The target was a bacterial GST C-terminal domain-containing protein.

Target sequence: MQTRVLQWLFFEQYSHEPTIAVARFIKHYLGMPEDRRAEYESKLESGYRALRLMEDSLKNQNFLTGEQCSIADISLFAYTHVAAEGGFDLSAYRAIPVWIARIQSIPGHVSMDA

Starting nanobody, numbered sequentially along the chain: EVQVVESGGGLVQPGGSLRLSCAASGFTSSFIILAIAWYRQAPGNQHERVAIIFSDGDTMYPDSVKGRFTISRDNAKNTGYLQMNSLKSEDTAVYYCARILLPAGGIRIKEYWGQGTQVTVSS

This is the structural model for those sequences.
């Protein structure tokens, strides 16, 4: 339980946020400046790999570590729910969009709106 | 475009039952259906979600209605249902259906609400 949560938190820090958040920053906030285009394309590619790992985990369970929400879900939700602003097409996935809706439906949830 | 219409509200005595329906239309093949939710609002109160059913079949209910309300859906008819049993005066409210969808392009999940249907529980 705690080991799987920590593995997802490590994944967020090293595989998810550095790709998805950076792509979102370059595209959405900077407006895709030409000198950042190659970096953006690289982050898009690695960001889709990170989303694929999330999708595979979520196909057969409600949350990243099983049937209960944990800090892993809250952590990964922060940039996943706005990933489309970085050019990621979430409609290509079946589990991730439902997971986003599920997190937003938890009582007491506060949306991180950019 | 997307239209959501509730029906089935009315006046009922305490302990009684009602079944609400939520018909939807105007979906294109580009929408991904994620969930159907029911909310209620009594005068002077904020909206309260009383049921949600996700496209994978999972459901959530608050403690105030758990065991008394049951959400279901018929995907072939694009219709959601809320079965309300053991009704109490505290359940008096306008009940709204919301459809939770992801539009084509995957930018943001959106909720489409109906106009509401009145449920009054009174002796």
């Amino acid at each position: 339980m705690q080991t799987r949560v920590l593995q997802w938190l490590f994944f967020e820090q090293y595989s998810h946020e550095p790709t998805i958040a950076v792509a979102r920053f370059i595209k959405h906030y900077l407006g895709m400046p030409e000198d950042r285009r190659a970096e953006y394309e690289s982050k898009l590619e690695s960001g889709y790999r990170a989303l694929r790992l999330m999708e595979d985990s979520l196909k057969n369970q409600n949350f990243l570590t099983g049937e209960q929400c944990s800090i892993a879900d809250i952590s990964l939700f922060a940039y996943t729910h706005v990933a489309a602003e970085g050019g990621f097409d979430l409609s290509a996935y079946r589990a991730i969009p439902v997971w986003i809706a599920r997190i937003q439906s938890i009582p007491g949830h506060v949306s991180m709106d950019a | 475009e997307v239209q959501v219409v509730e029906s089935g509200g009315g006046l009922v005595q305490p302990g009684g039952s009602l079944r609400l329906s939520c018909a939807a239309s105007g979906f294109t093949s580009s929408f991904i259906i994620l969930a159907i939710a029911w909310y209620r609002q009594a005068p002077g109160n904020q909206h309260e979600r009383v049921a949600i059913i996700f496209s994978d079949g999972d459901t959530m209910y608050p403690d105030s209605v758990k065991g008394r309300f049951t959400i279901s859906r018929d995907n072939a008819k694009n219709t959601g249902y809320l079965q309300m049993n053991s009704l109490k005066s505290e359940d008096t409210a306008v009940y709204y259906c919301a459809r939770i969808l992801l539009p084509a392009g995957g930018i943001r999940i959106k909720e489409y609400w109906g106009q509401g249907t009145q449920v009054t529980v009174s002796s």

All interfaces were generated by a model, and the effects on binding were predicted from them rather than measured.

The first variant changed the binder's leucine 34 to threonine, phenylalanine 54 to tyrosine, isoleucine 107 to leucine and arginine 108 to leucine. On the target, Leu34 had rested against Pro97 and Ala101, and Phe54 against Val98, Ala101 and Arg102, while Ile107 grazed Ala84 and Arg108 formed a salt bridge with Glu85. As a result of these substitutions, predicted affinity was lost relative to the starting design. The variant could not be placed reliably, but a broken salt bridge and reduced hydrophobic contact were plausible costs.

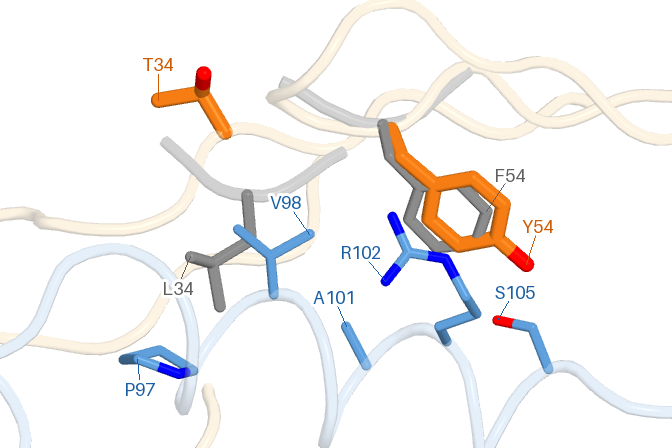
Phenylalanine 54 to tyrosine and leucine 34 to threonine, overlaid on the earlier pose, with old side chains gray, new ones orange, and target Pro97, Val98, Ala101 and Arg102 blue. Only one of the repeated predictions is pictured each time, with dashes for its possible hydrogen bonds; a bond that most other predictions lack is treated as absent in the text.

The second variant changed leucine 102 and isoleucine 109, both in the binder's CDR3 loop, to phenylalanine. Leu102 had touched target Ser91 and Pro97, and Ile109 target Ile100 and Ala101. The pair was worth a look, because it impaired predicted binding. No dependable pose emerged; the rings may have fitted this helical surface less easily than the smaller aliphatic chains.

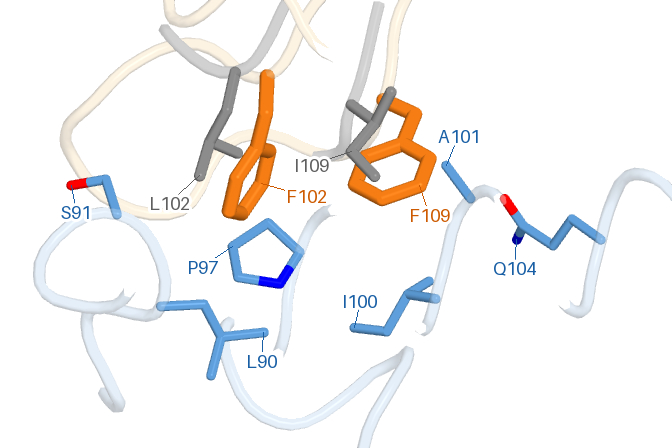
Isoleucine 109 and leucine 102 to phenylalanine, near target Ser91, Pro97, Ile100 and Ala101.

Next came phenylalanine 54 to methionine, aspartate 56 to glutamine, glycine 105 to proline and arginine 108 to leucine. Phe54 had covered the target helix around Ala101, Asp56 and Arg108 had paired with target Arg102 and Glu85, and Gly105 had no lasting contact. With these substitutions present, the binder's hold was predicted to loosen. The new contacts were uncertain, though removing charged partners from both CDR2 and CDR3 probably contributed.

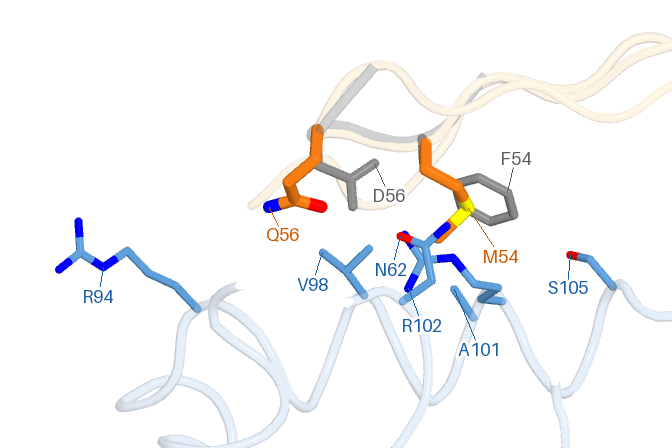
Phenylalanine 54 to methionine and aspartate 56 to glutamine, overlaid on the earlier pose near target Val98, Ala101 and Arg102.

The fourth variant changed isoleucine 32, a CDR1 residue lying against target Ser91, to arginine, and isoleucine 109, beside target Ile100 and Ala101, to phenylalanine. As a result, computed affinity fell. The model found no convincing arrangement, and neither substitution could be blamed alone.

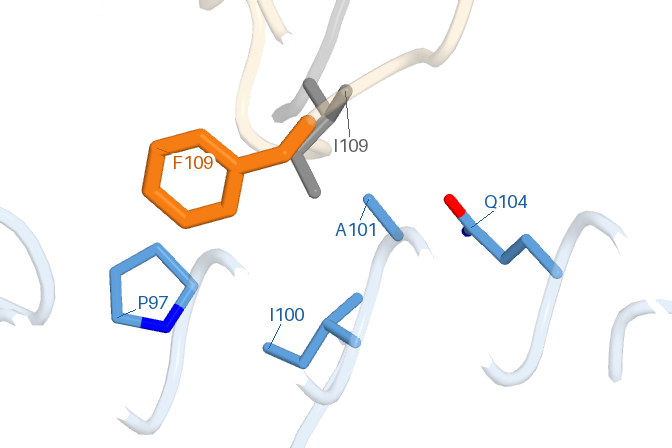
Isoleucine 109 to phenylalanine, beside target Pro97, Ile100, Ala101 and Gln104.

The fifth combined isoleucine 32 to tryptophan, isoleucine 52 to glutamine, glycine 105 to leucine and isoleucine 107 to methionine. Ile32 had met target Ser91, Ile52 and Ile107 had only brushed target Ser105 and Ala84, and Gly105 had no regular partner. The set was of interest because it impaired modelled binding. Without a trustworthy pose, the contacts did not explain the loss.

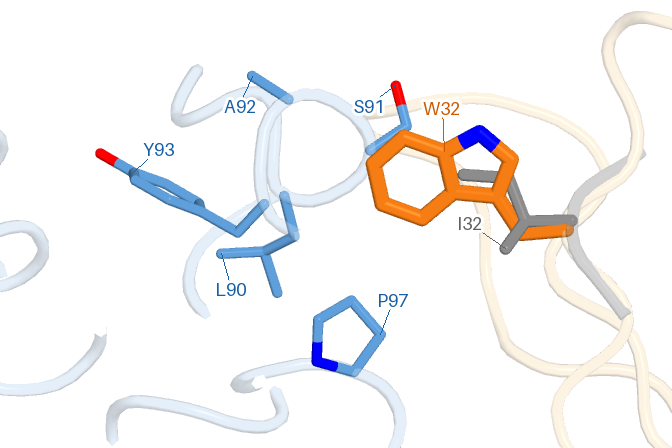
Isoleucine 32 to tryptophan, overlaid on the earlier pose near target Ser91, Tyr93 and Pro97.

The sixth changed leucine 34 to histidine, aspartate 58 to histidine, methionine 60 to tyrosine and leucine 102 to alanine. Both leucines had touched target Pro97. Asp58 had hydrogen-bonded to target Asn62 and paired with target Arg102, which Met60 also contacted. Provided these substitutions were present, the hold was expected to loosen. The placement was unclear, but poorer nonpolar cover for the proline ring was one possible cause.

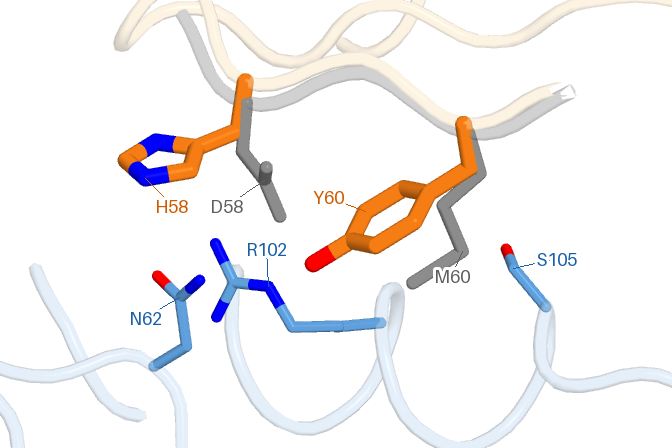
Methionine 60 to tyrosine and aspartate 58 to histidine, overlaid on the earlier pose near target Asn62, Arg102 and Ser105.

Isoleucine 32 to threonine and phenylalanine 54 to glutamate followed, replacing the side chain against target Ser91 and the ring over target Val98, Ala101 and Arg102. As a result of the pair, predicted affinity was lost. No pose was reliable. Although glutamate can pair with arginine, it probably suited the neighboring valine and alanine poorly.

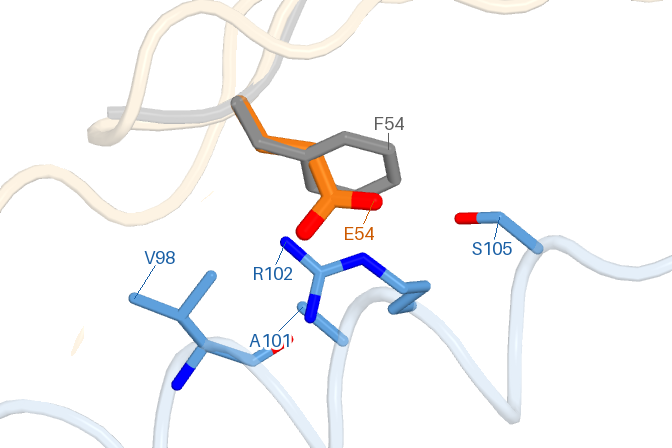
Phenylalanine 54 to glutamate, overlaid on the earlier pose near target Val98, Ala101 and Arg102.

The eighth variant changed phenylalanine 31 to isoleucine, aspartate 58 to serine, glycine 106 to serine and isoleucine 109 to phenylalanine. On the target, Phe31 had no consistent partner, Asp58 had engaged Asn62 and Arg102, Gly106 had skimmed Ala84, and Ile109 had met Ile100 and Ala101. The combination merited a look, because it weakened predicted binding. Its geometry was unresolved, but phenylalanine at 109 had now appeared in three losing variants, making it a suspect.

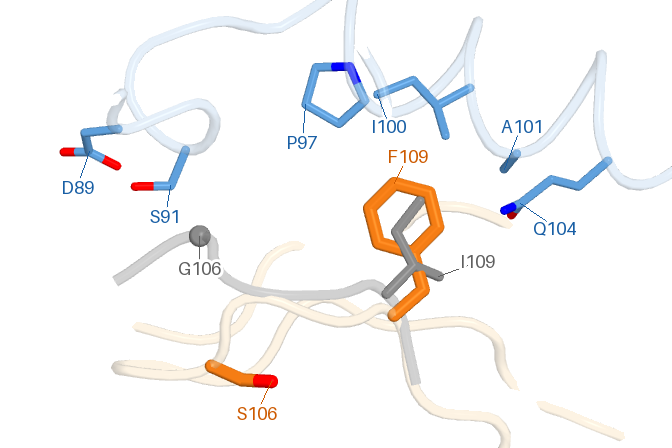
Isoleucine 109 to phenylalanine and glycine 106 to serine, near target Asp89, Pro97 and Ile100.

The ninth changed aspartate 56 to serine, aspartate 58 to phenylalanine, glycine 106 to valine and isoleucine 109 to glycine. Both aspartates had formed salt bridges with target Arg102, Gly106 had grazed target Ala84, and Ile109 had leaned on target Ile100 and Ala101. With these present, the modelled hold loosened, and the starting design remained the running best. No clear pose resulted, perhaps because Arg102 lost both acidic partners while binder position 109 lost its side chain.

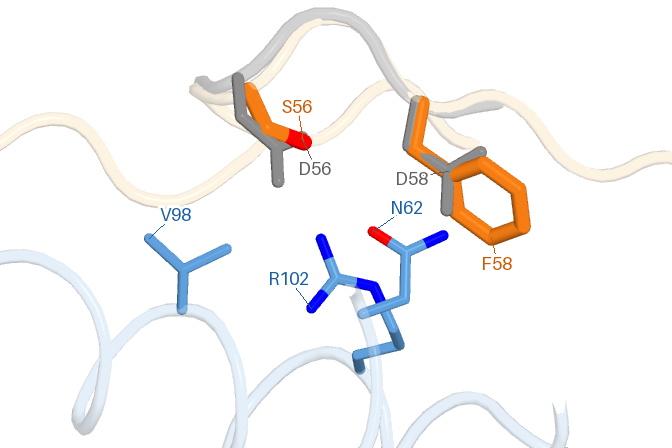
Aspartate 58 to phenylalanine and aspartate 56 to serine, overlaid on the earlier pose near target Asn62, Val98 and Arg102.

The tenth changed the binder's aspartate 58 to serine, isoleucine 100 to phenylalanine, isoleucine 107 to lysine and glutamate 111 to threonine. Asp58 had engaged target Asn62 and Arg102, Ile107 had brushed target Ala84, and the other two had no lasting contact. As a result of these substitutions, a great deal of predicted affinity was gained, and all four were carried forward in the new running best.

Phe100 now lay against target Ala101, Gln104 and Ser105, and Ser58 hydrogen-bonded to target Arg102. Lys107 still only brushed the target, and Thr111 stayed unengaged. In the binder's framework, Tyr39 gained a hydrogen bond to the backbone of target Ser105, while Arg49 gained one to that serine and a contact with target Pro107. Met60 left target Arg102, and Ile109 left target Ala101. The larger ring at 100 plausibly bridged a gap to the helix, though no variant isolated its effect.

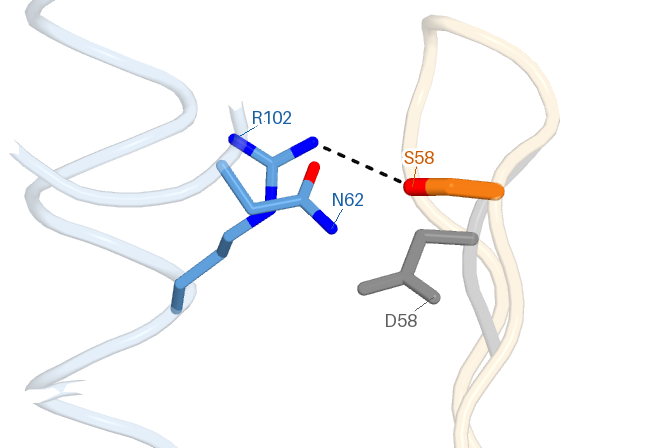
Aspartate 58 to serine, beside target Asn62 and Arg102.

The eleventh variant changed phenylalanine 54 to aspartate and glycine 106 to proline. Phe54 had covered target Val98, Ala101 and Arg102, and Gly106 had lightly touched target Ala84, Phe88 and Asp89. The pair was worth noting, because it severely impaired predicted binding against the new running best. The binder could not be positioned with confidence. A charge on a largely nonpolar patch, or a stiffened CDR3, could have been responsible.

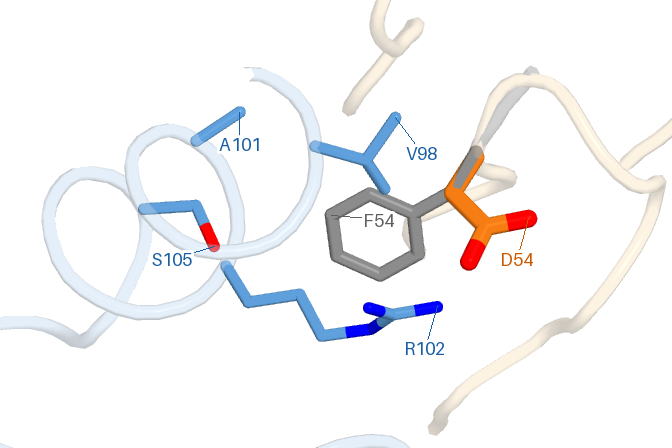
Phenylalanine 54 to aspartate, overlaid on the earlier pose near target Val98, Ala101 and Arg102.

The twelfth changed phenylalanine 54 to isoleucine and phenylalanine 100 to arginine. Between them, these binder rings had covered one face of the target helix from Val98 to Ser105. Provided both substitutions were present, the hold was predicted to loosen greatly. No credible pose remained, suggesting that the helix favored a broad aromatic surface at one or both positions.

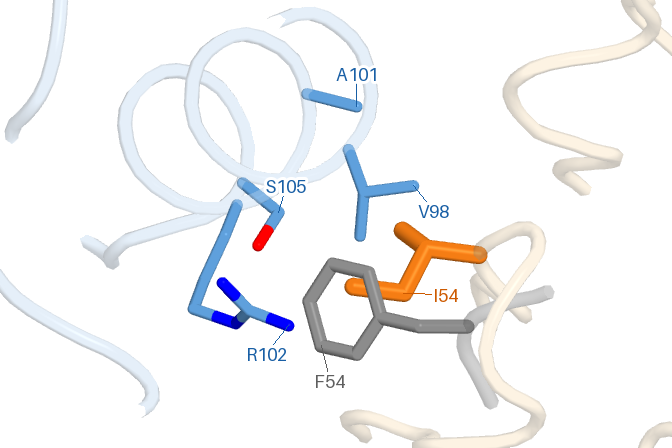
Phenylalanine 54 to isoleucine, beside target Val98, Ala101, Arg102 and Ser105.

The thirteenth changed phenylalanine 100 back to isoleucine, glycine 106 to serine, isoleucine 109 to phenylalanine and threonine 111 to arginine. On the target, Phe100 had met Ala101, Gln104 and Ser105, Gly106 had skimmed the area around Phe88, and Ile109 had touched Pro97 and Ile100; Thr111 had no steady partner. As a result, computed affinity dropped sharply. The pose was indeterminate. The loss fitted an important role for Phe100, but the suspect phenylalanine at 109 confounded that reading.

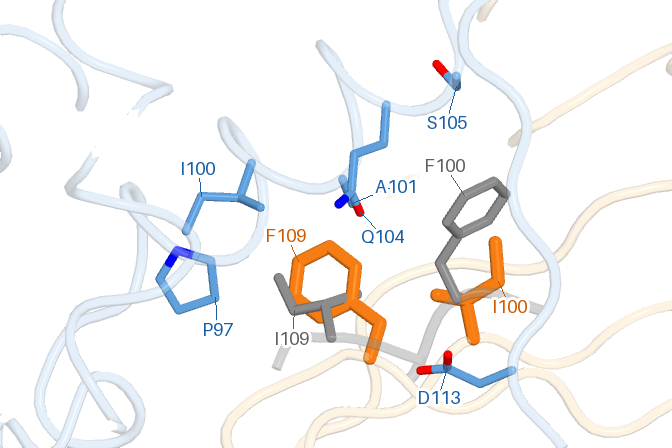
Isoleucine 109 to phenylalanine and phenylalanine 100 to isoleucine, near target Pro97, Ile100, Ala101 and Gln104.

The fourteenth changed leucine 34 to tryptophan, serine 58 to asparagine, lysine 107 to phenylalanine and arginine 108 to asparagine. On the target, Leu34 had touched Pro97 and Ala101, Ser58 had bonded to Arg102, and Lys107 had grazed Ala84. Arg108 had paired with target Glu85 and rested on Val82, near the like charge of target Arg24. The set deserved a look, because it greatly impaired modelled binding. No placement was secure; crowding by tryptophan and the missing salt bridge were both plausible causes.

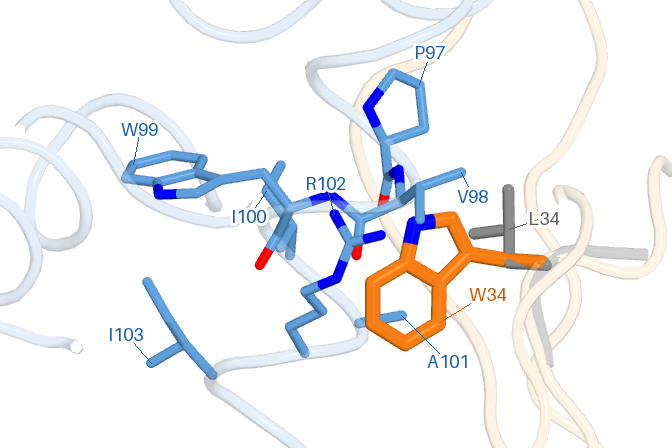
Leucine 34 to tryptophan, overlaid on the earlier pose near target Pro97, Val98 and Ala101.

The fifteenth changed both phenylalanine 54 and isoleucine 109 to tyrosine. Phe54 had contacted target Val98, Ala101 and Arg102, and Ile109 target Pro97 and Ile100. With both tyrosines present, the predicted hold loosened. The binder adopted a different pose, with Tyr54 against target Arg94 and Val98, and Tyr109 against target Pro97, Ile100 and Ala101. Accommodating the extra bulk may have drawn position 54 away from its former patch.

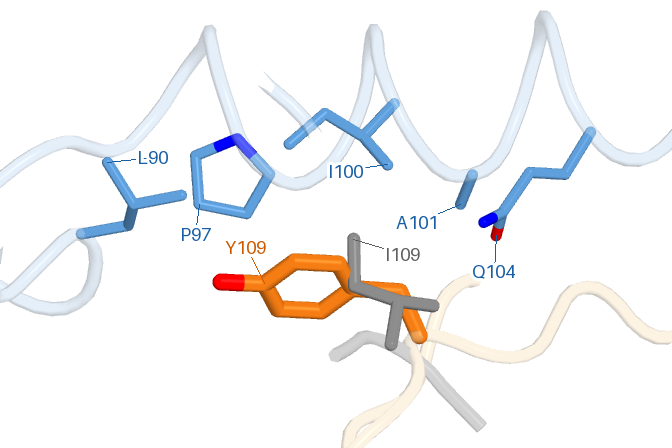
Isoleucine 109 to tyrosine, beside target Pro97, Ile100 and Ala101.

The sixteenth changed leucine 34 to aspartate, phenylalanine 54 to isoleucine, methionine 60 to threonine and glycine 106 to lysine. Leu34 and Phe54 had shared target Ala101, Met60 had by then settled against target Phe63, and Gly106 had brushed target Ala84, Phe88 and Asp89. As a result of these substitutions, much predicted affinity was lost. The new contacts could not be assigned, but a carboxylate facing target Pro97 and the loss of the ring probably undermined the hydrophobic center.

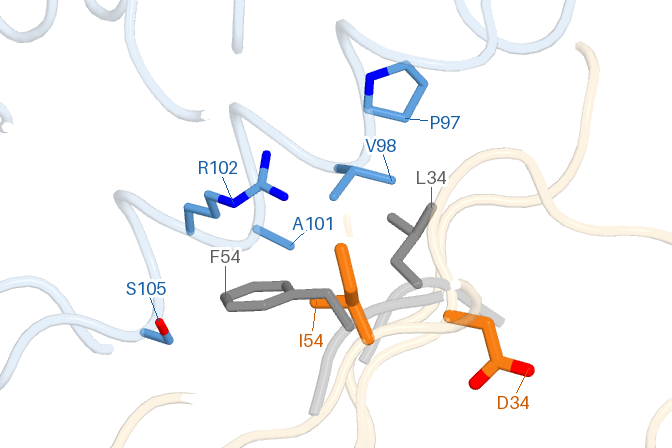
Phenylalanine 54 to isoleucine and leucine 34 to aspartate, overlaid on the earlier pose near target Pro97, Val98 and Ala101.

The seventeenth changed serine 58 back to aspartate and isoleucine 109 to threonine. Ser58 had hydrogen-bonded to target Arg102, and Ile109 had lain against target Pro97 and Ile100. The pair was worth a look, because it hardly moved predicted binding; the running best was kept. Asp58 regained its hydrogen bond to target Asn62 and salt bridge with Arg102, while Thr109 touched target Ile100 and hydrogen-bonded to Gln104. Either both substitutions were tolerated or their effects cancelled.

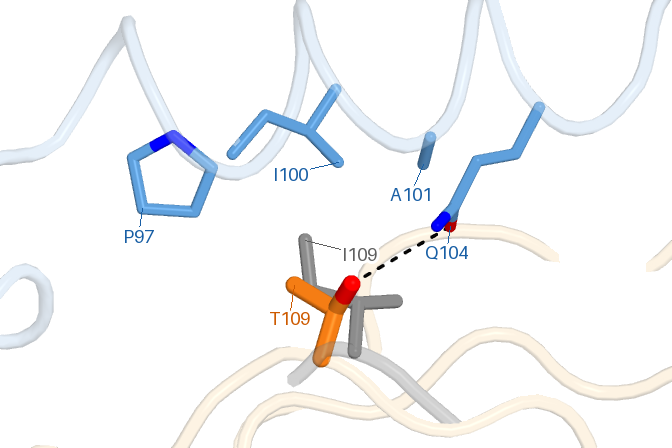
Isoleucine 109 to threonine, beside target Pro97, Ile100 and Gln104.

The eighteenth changed isoleucine 32 to arginine and glycine 106 to leucine. In the running best, Ile32 had no persistent contact, and Gly106 only skimmed target Ala84, Phe88 and Asp89. Provided both substitutions were present, the hold was predicted to tighten, and both were kept. Arg32 hydrogen-bonded to the backbone of target Tyr93 and Arg94 and lay along Arg94 and Pro97, while Leu106 rested on target Gly87 and Asp89. The longer side chains seemed to extend the interface onto the target's loops, though their shares could not be separated. Arg32 had also appeared in the losing fourth variant, so its value may have depended on the accompanying residues.

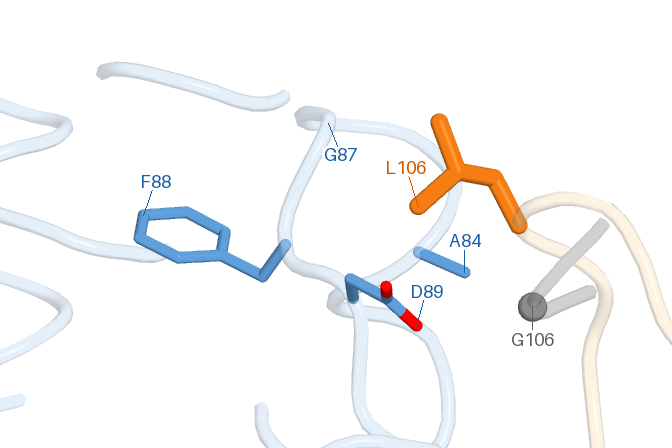
Glycine 106 to leucine, beside target Ala84, Gly87, Phe88 and Asp89.

This variant was the overall best, with predicted binding far better than the start and an interface modelled with moderate confidence. Its new residues were Arg32, Ser58, Phe100, Leu106, Lys107 and Thr111.

Final sequence: EVQVVESGGGLVQPGGSLRLSCAASGFTSSFRILAIAWYRQAPGNQHERVAIIFSDGSTMYPDSVKGRFTISRDNAKNTGYLQMNSLKSEDTAVYYCARFLLPAGLKRIKTYWGQGTQVTVSS

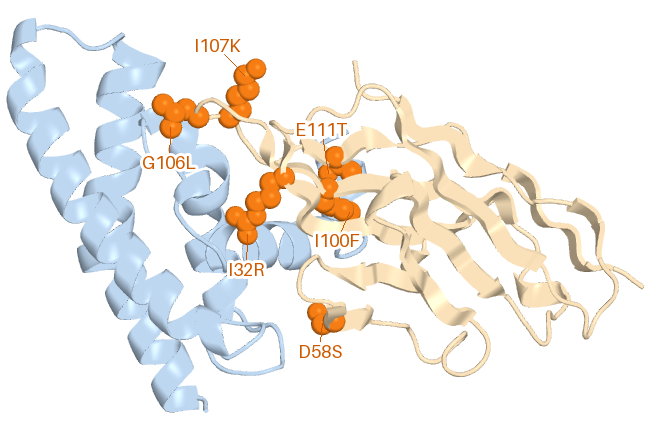
The whole final complex, with the target pale blue, the binder pale orange and side chains that differ from the start as orange spheres.

The predictions favored a binder that covered the target's Pro97 to Ser105 helix with nonpolar side chains: phenylalanine at binder positions 54 and 100, and medium aliphatic residues at 34, 102 and 109, although threonine at 109 was tolerated alongside Asp58. Around this center they favored polar partners, with Asp56 and either serine or aspartate at 58 facing target Arg102, and Arg108 facing target Glu85. Framework Tyr39 and Arg49 bonded to target Ser105, and Trp113 met target Val110. Arginine at 32 together with leucine at 106 added reach to the target's loops.

Since substitutions always came in groups, the things to avoid were inferences. The predictions disfavored variants that replaced either central phenylalanine, put an aromatic ring at 109, made position 34 polar or bulky, or removed the charge from Asp56 or Arg108.